Client: The site on CutA1, a divalent ion tolerance protein from Alphaproteobacteria, poses a mixed chemical problem: aromatic rings to cover, acidic side chains to accommodate, and exposed backbone that needs hydrogen-bond partners once water is displaced. The binder is a nanobody.

The target sequence is: MTEDAAMIVIYTTLPSEEDAQKLGSALVEEKLAACVNILPGMVSIYRWQGAVENGNEAVMLVKTRKSLKVQVMREISARHPYTVPAILVFEPSDVAASYLEWLCNQTATSR

The starting nanobody is: EVQLLESGGGEVQPGGSLRLSCAASGFTFSNFIMSWYRQAPGKQREWVSVINRGGLTNYAESVKGRFTISRDNAKNTLYLQMSSLRAEDTAVYYCVRRVPLFKLRKGEQPDYWGQGTLVTVKP

Structure prediction before any mutation:
């Protein structure tokens, strides 16, 4: 019971806003996420081959119940356009009660 | 299909200069980091230089101050200006497009290599 009443936020980055919208829509339609937030215009900065590189990407924040973590991570990975996608799970220290209730009503019950 | 075609190699005296070119096709050249590698006889391939999409460059210590990498995105061409050449610079030089694994899309290859162009610095 209590684990079904907890939420997580899954952070992942995608090559484009279009890729994020496609994946995010599927997760919401299948009740694997209550909602997703897509932040376009993300600038990726990293070192590659001895040089600093910039890339434009999108961030997607997947809000779902904690009990769906393993299933949602698998679906994100399987459908992700990258071969080694960034997929990070954050557990909020607190959640407004009415928001958590809404989120749980929007998502599938874990098995 | 990705193609990388090097040219400009040849024989040169020590202290001499050469300019290598690499014509790129089959991809959006301006979107990729480009590199030069070389392979001397009997040795493994080694990195020489890199240029990012915005023109930021880096070099192997052995060529710093003597080699200059550049790119012309309008002509889809990568360059390597080599000066003060030494016998140890004798090698086949390769134009390379590589992406890191965490930026690699499913179904794409992580790197593409040209056929190479031979540079020989006379003893």
């Amino acid at each position: 019971m209590t684990e079904d009443a907890a939420m997580i936020v899954i952070y992942t980055t995608l090559p484009s806003e279009e890729d994020a919208q496609k994946l995010g829509s599927a997760l919401v339609e299948e009740k694997l996420a209550a909602c997703v937030n897509i932040l376009p215009g993300m600038v990726s900065i990293y070192r590659w081959q001895g040089a600093v590189e910039n890339g434009n990407e999108a961030v997607m924040l997947v809000k779902t119940r904690k009990s769906l973590k393993v299933q949602v991570m698998r679906e994100i990975s399987a459908r992700h356009p990258y071969t080694v996608p960034a997929i990070l799970v954050f557990e909020p220290s607190d959640v407004a009660a009415s928001y958590l209730e809404w989120l749980c009503n929007q998502t599938a019950t874990s098995r | 299909e990705v193609q990388l075609l090097e040219s400009g190699g040849g024989e040169v005296q020590p202290g001499g200069s050469l300019r290598l070119s690499c014509a790129a096709s089959g991809f959006t050249f301006s979107n990729f980091i480009m590199s030069w590698y070389r392979q001397a006889p009997g040795k493994q391939r080694e990195w020489v230089s890199v240029i990012n999409r915005g023109g930021l460059t880096n070099y192997a210590e052995s060529v710093k101050g003597r080699f200059t990498i550049s790119r012309d995105n309008a002509k889809n061409t990568l360059y390597l200006q080599m000066s003060s050449l030494r016998a140890e610079d004798t090698a086949v030089y390769y134009c390379v497009r590589r992406v890191p694994l965490f930026k690699l899309r499913k179904g794409e290859q992580p790197d593409y290599w040209g056929q190479g162009t031979l540079v020989t610095v006379k003893p």

How should I read the comparisons?

Consultant: Every structure and every shift in binding here comes from computation, not measurement. Each step is compared with the template, meaning the best design so far. Residues are numbered sequentially along each chain, not by an antibody scheme.

Client: What does I33P do in the binder's CDR1?

Consultant: It is predicted to stabilize the complex and becomes the template. Isoleucine lies against target W48 and E53, whereas proline touches only W48, and the backbone of binder R53 gains a hydrogen bond to target E53. The compact ring may cover the tryptophan while leaving room for CDR2 to settle.

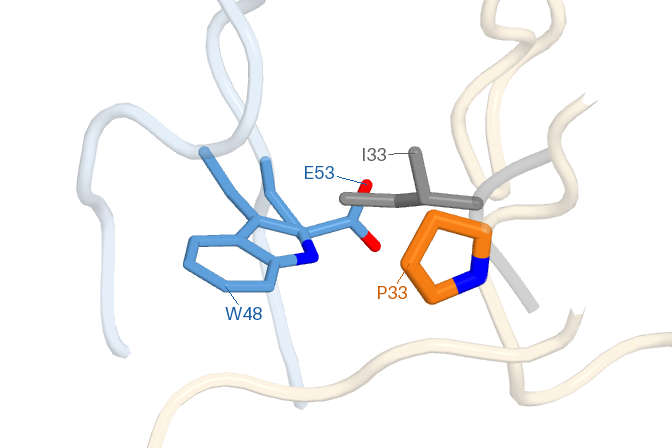
I33P is shown near target W48 and E53, with the old side chain gray, the new one orange and target residues blue. These views use one predicted model apiece and draw its polar contacts as dashes; some don't hold up in repeat predictions, and the text doesn't count them.

Client: And P33F/L104P, across CDR1 and CDR3?

Consultant: This pair is computed to be strongly unfavorable. No reliable bound arrangement emerges, so the new contacts are unknown. In the template, binder L104 hydrogen-bonds through its backbone to target T83. Proline lacks an amide hydrogen and could disrupt that pairing, but the bulky phenylalanine could also be responsible.

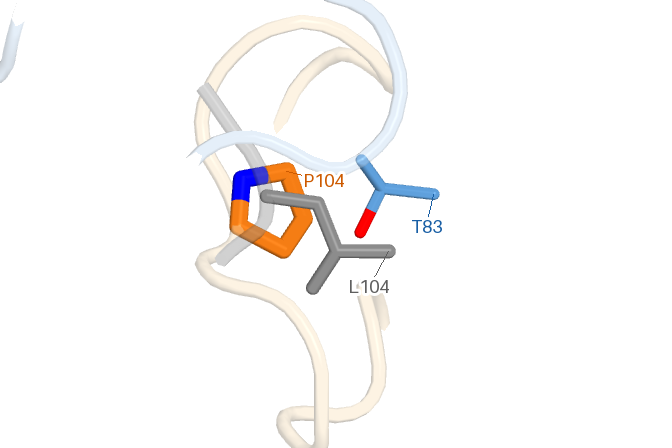
L104P is shown beside target T83.

Client: How about N58T/L104F?

Consultant: It is predicted to destabilize the complex greatly, again without a trustworthy structure. The changes put at risk both the hydrogen bond from binder N58 to the target G50 backbone and the pairing of binder L104 with target T83. Their effects cannot be separated.

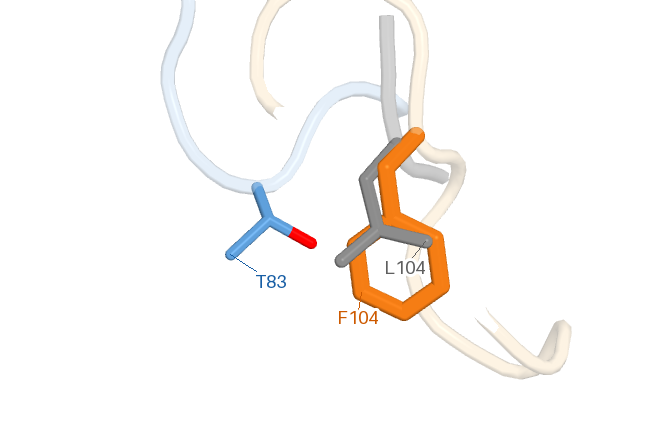
L104F appears next to target T83.

Client: What happens with L56G in CDR2?

Consultant: The change is computed to be favorable and is carried forward. Leucine only grazes target V52, and glycine has just marginal contact with A51 and V52. The gains lie elsewhere: binder W47 now rests against target Q49 and hydrogen-bonds to it, while binder N52 adds a bond to the target A51 backbone. Glycine's flexibility may let the loop seat more closely.

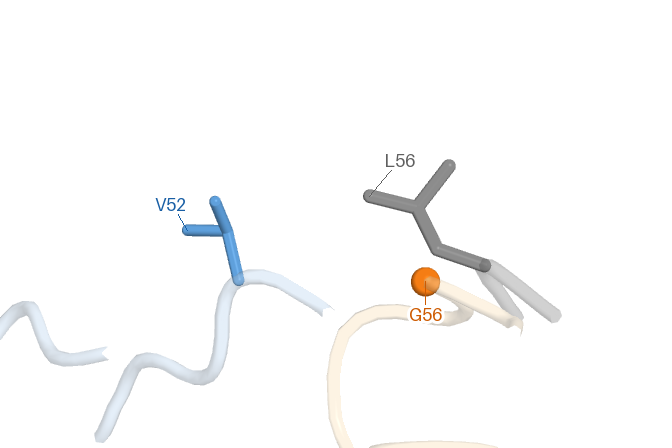
L56G is drawn with target V52.

Client: Staying in that loop, what about N52I?

Consultant: Predicted stability is about the same, so the template keeps asparagine. Its hydrogen bonds to the backbone of target A51 and V52 give way to isoleucine's nonpolar contact with both, and contact with E53 persists. Packing plausibly compensates for the lost bonds.

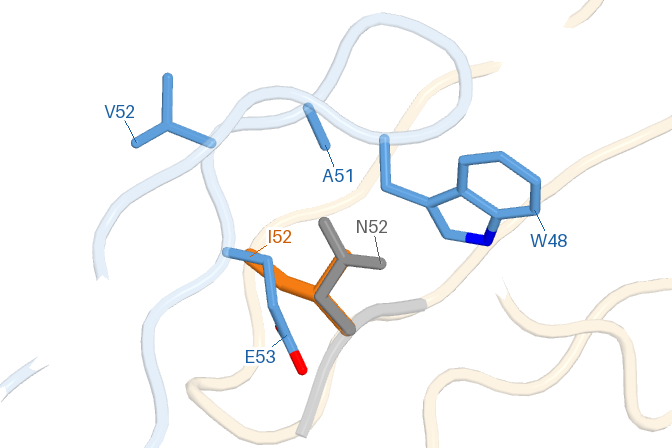
N52I is shown among target W48, A51, V52 and E53.

Client: And N52D at the same position?

Consultant: That is computed to be highly unfavorable. Aspartate holds no lasting contact with the target, and binder P33 and V50 come away from target W48 and Q49, respectively. Unlike asparagine, its side chain cannot donate hydrogen bonds to backbone carbonyls, and its charge may be repelled by target E53.

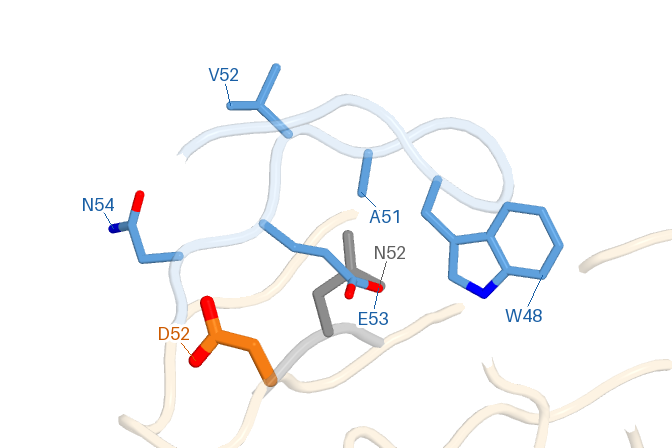
N52D appears with target W48 and A51 through N54.

Client: What does G54A do?

Consultant: It leaves predicted binding essentially unchanged and is not adopted. The binder's glycine brushes target E53 and N54, and alanine brushes only N54. There seems to be room for a methyl group at this edge of CDR2, but little for it to grip.

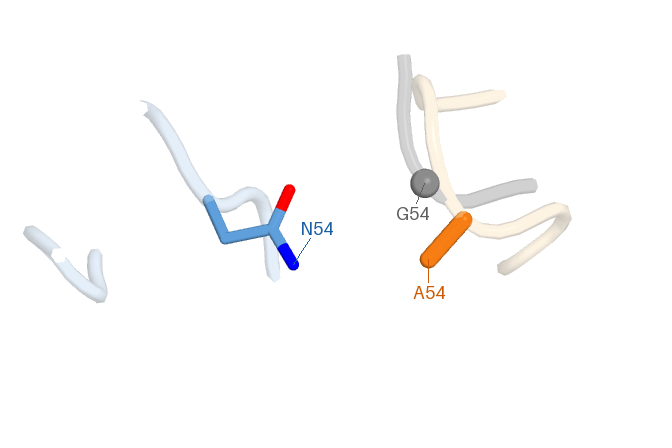
G54A is drawn near target N54.

Client: How does N58W fare?

Consultant: A large destabilization of the complex is predicted. In the current template, binder N58 hydrogen-bonds to the target Q49 backbone and sits against G50. Tryptophan leans on A51 and V52 instead, while binder P33 loses target W48 and binder W47 loses Q49. The large ring probably shifts the binder against this turn of the target.

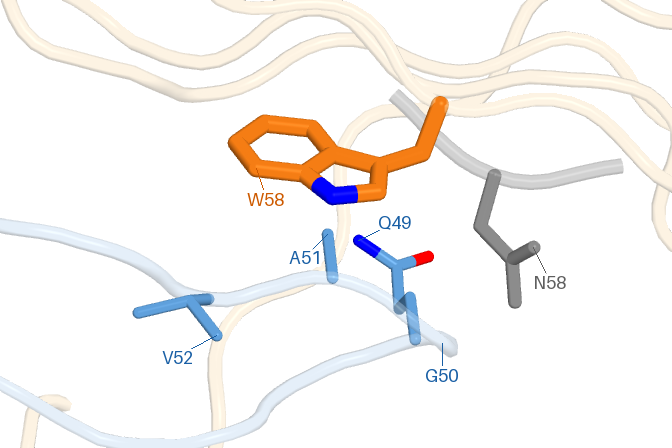
N58W is shown alongside target Q49, G50, A51 and V52.

Client: What about V50A?

Consultant: The computed effect is neutral, and valine stays. Alanine still touches target Q49, although binder Y37 and W47 lose their hydrogen bonds to it and W47 no longer lies against it. Losing those contacts therefore need not be costly, which cautions against explaining other steps by W47 alone.

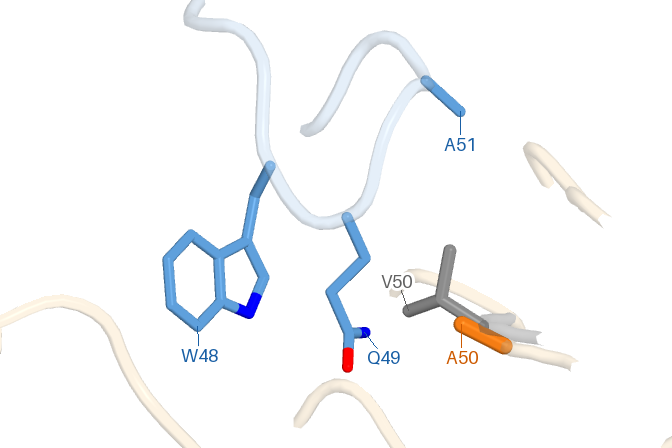
V50A appears with target W48, Q49 and A51.

Client: And T57L?

Consultant: It is predicted to neither stabilize nor destabilize the complex appreciably, so the template stands. Both side chains merely skim target A51. Binder N52 picks up a hydrogen bond to the target W48 backbone, with no evident benefit.

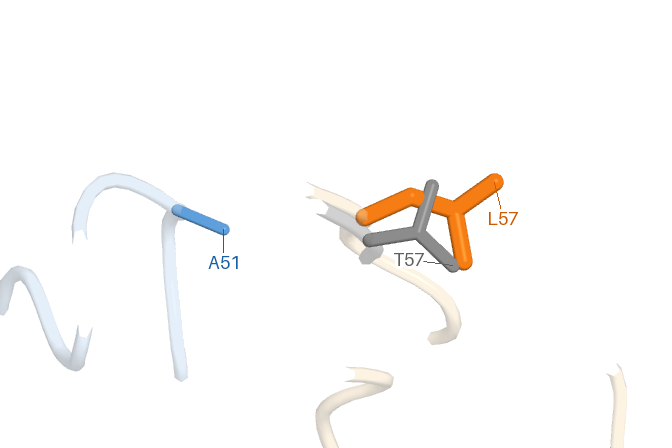
T57L is drawn beside target A51.

Client: What comes of P33K/R105H?

Consultant: Together they are computed to be very unfavorable. Lysine keeps contact with target W48 and adds a salt bridge to E53. In CDR3, histidine touches target P15 and Y82 but lacks arginine's salt bridge to D19. Binder S35 and W47 also lose hydrogen bonds to target Q49. The new ion pair does not make up for the losses, though either change could carry the cost.

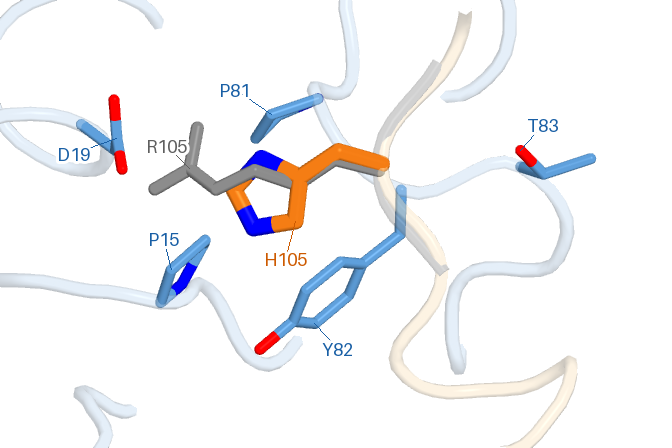
R105H is shown with target P15, D19, P81, Y82 and T83.

Client: How does N58F compare with the template?

Consultant: It is predicted to destabilize the complex, though less than tryptophan does. Phenylalanine meets target A51 in place of asparagine's contacts with Q49 and G50, and binder P33 and W47 again lose their partners. Both aromatic results suggest that this spot suits a small polar side chain.

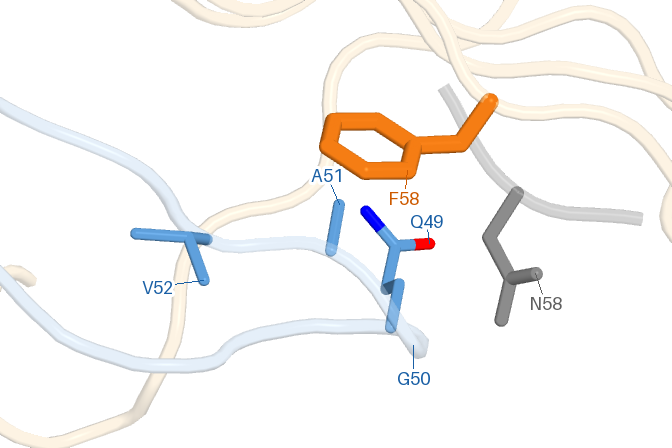
N58F appears near target Q49, G50, A51 and V52.

Client: In CDR3, what does R98L do?

Consultant: Computed binding hardly moves, and the change is not kept. Leucine, like arginine, lies against target W48 and hydrogen-bonds to it through the backbone. The positive charge appears dispensable here.

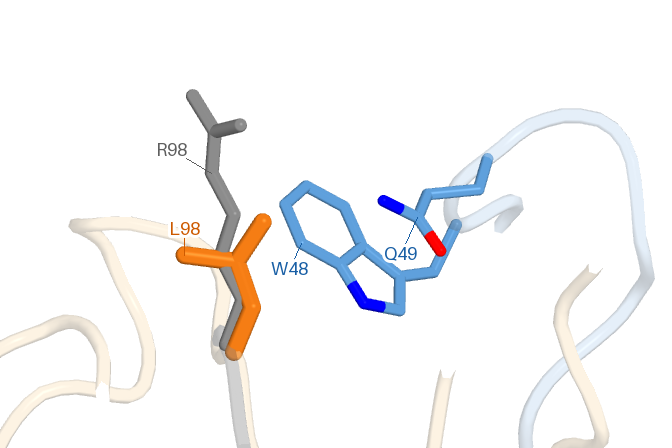
R98L is drawn with target W48 and Q49.

Client: And P33Q/K103R?

Consultant: The combination is computed to be unfavorable. Glutamine replaces proline's nonpolar contact with target W48 by a hydrogen bond to its backbone. Arginine retains lysine's contact with target Y46 and salt bridge to E57, but hydrogen-bonds to Y46 and Y82 instead of S44. Binder W47 and V50 also let go of target Q49. New hydrogen bonds do not guarantee a gain, and neither change can be singled out.

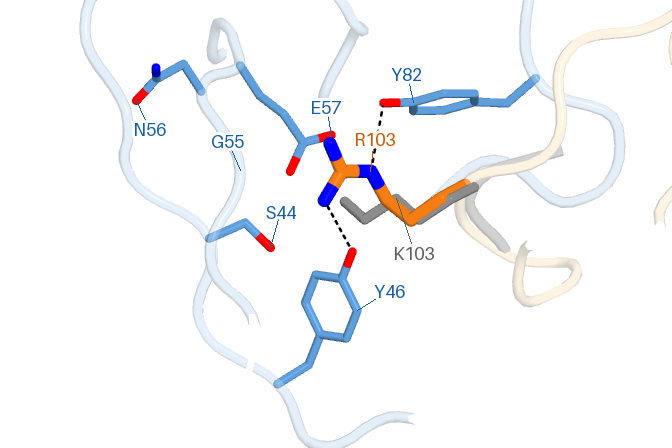
K103R is shown amid target residues including S44, Y46, E57 and Y82.

Client: What about N52R?

Consultant: This step is predicted to destabilize the complex. Arginine keeps the hydrogen bond to the target V52 backbone and touches A51 and E53, but drops the bond to A51 and forms no salt bridge with E53. Binder P33 and W47 lose their hold on target W48 and Q49, suggesting that arginine is too long for a space that accepts asparagine or isoleucine.

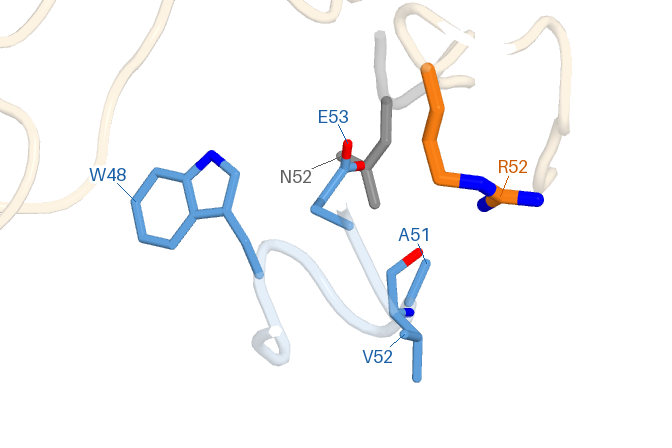
N52R appears among target W48, A51, V52 and E53.

Client: How does R98S/D111S fare?

Consultant: It is predicted to stabilize the complex, and both changes enter the template. Serine 98 keeps the backbone hydrogen bond to target W48 while giving up arginine's packing there, and binder position 111 has no persistent target contact before or after. Binder P100 now reaches target Y46, and binder K106 settles against P81. CDR3 may be adjusting its shape, but the credit belongs to the pair.

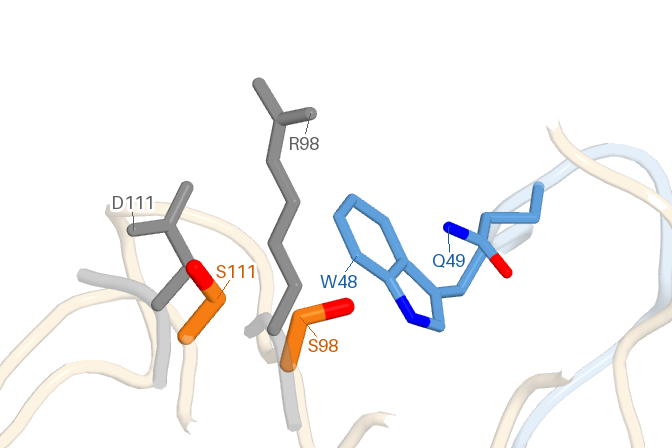
R98S/D111S is drawn with target W48 and Q49.

Client: What happens with R53H in CDR2?

Consultant: The result is computed to be strongly unfavorable. Binder R53 lies along target E53 and bonds to it through the backbone. Histidine instead bonds through its backbone to target N54 and touches G55 and N56, and binder N31 also engages N56. Meanwhile, contacts with target W48 and Q49 are lost. The binder appears to shift along the strand into a poorer position.

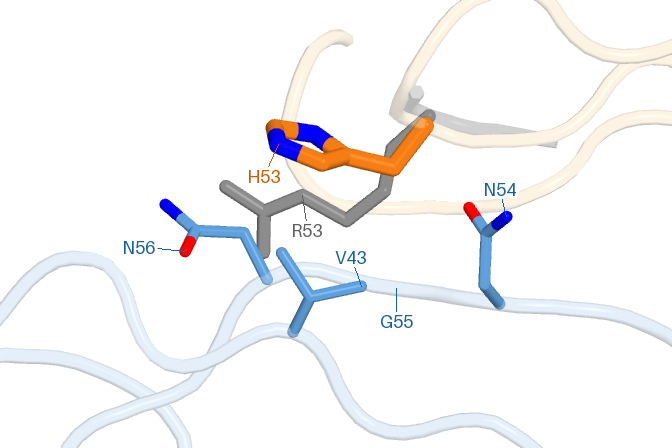
R53H is shown near target V43, N54, G55 and N56, with the old binder overlaid on the new pose.

Client: And P33V/G54S?

Consultant: This pair is predicted to destabilize the complex severely. Valine touches target E53 as well as W48, much like the starting isoleucine, while serine loses glycine's faint contacts. Binder R53 gains a salt bridge to target E53, among other new bonds, but binder N52 leaves E53 and binder W47 leaves Q49. These mixed shifts do not readily explain so large an effect or show which change causes it.

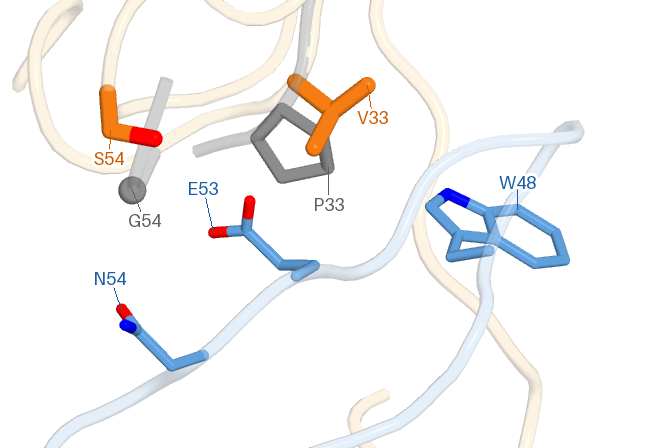
P33V/G54S appears beside target W48, E53 and N54.

Client: What does L101P/K103R do?

Consultant: It is computed to be unfavorable and is set aside. Proline preserves leucine's backbone hydrogen bond to target T83 and its contact with V84. Arginine again trades the bond to target S44 for bonds to Y46 and Y82, while binder R105 and K106 lose their packing against target Y82 and P81, respectively. Both steps containing K103R fare poorly, but neither isolates it.

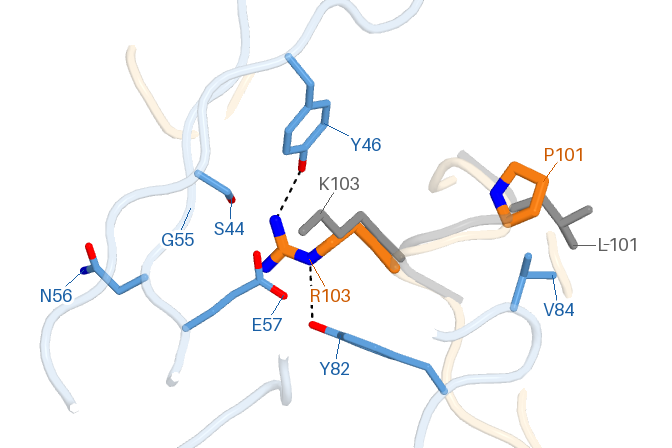
L101P/K103R is drawn with target residues including S44, Y46, E57, Y82 and V84.

Client: Which design ranks highest overall?

Consultant: The template carrying I33P/L56G/R98S/D111S. Its binding is computed to be far more favorable than that of the start, and its interface is modelled with confidence.

Its sequence is: EVQLLESGGGEVQPGGSLRLSCAASGFTFSNFPMSWYRQAPGKQREWVSVINRGGGTNYAESVKGRFTISRDNAKNTLYLQMSSLRAEDTAVYYCVRSVPLFKLRKGEQPSYWGQGTLVTVKP

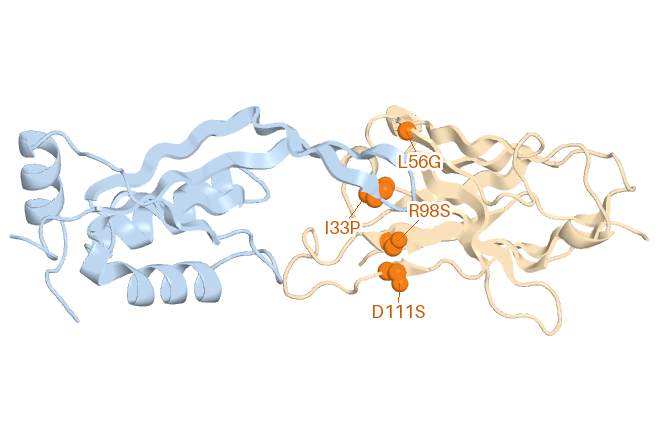
The whole final complex is shown with the target pale blue, the binder pale orange and side chains that differ from the start as orange spheres.

Client: So what does this target want from a binder?

Consultant: The predictions favor a close fit along the target stretch from W48 to E53. On the binder, that means compact proline at 33 against the tryptophan, glycine at 56, arginine at 53 beside the glutamate, and small neutral hydrogen-bond donors at 52 and 58 facing target backbone, although isoleucine also serves at 52. Binder S35, Y37, W47 and V50 surround target Q49, with some slack in their contacts.

In CDR3, the favored design pairs serines at 98 and 111 and covers target Y46 with nonpolar P100 and F102. The backbones of binder L101 and L104 hold target T83. Three basic binder residues find complementary partners: K103 meets target E57, R105 meets D19, and K106 meets the backbone of S77, A78 and H80. Their roles rest on modelled contacts, since none is changed alone.

The predictions argue against aspartate or arginine at binder position 52, aromatic rings at 58 and histidine at 53. Paired changes also suggest caution in replacing P33, K103, L104 or R105. Overall, they favor compact side chains that let the loops reach the target's backbone over added bulk.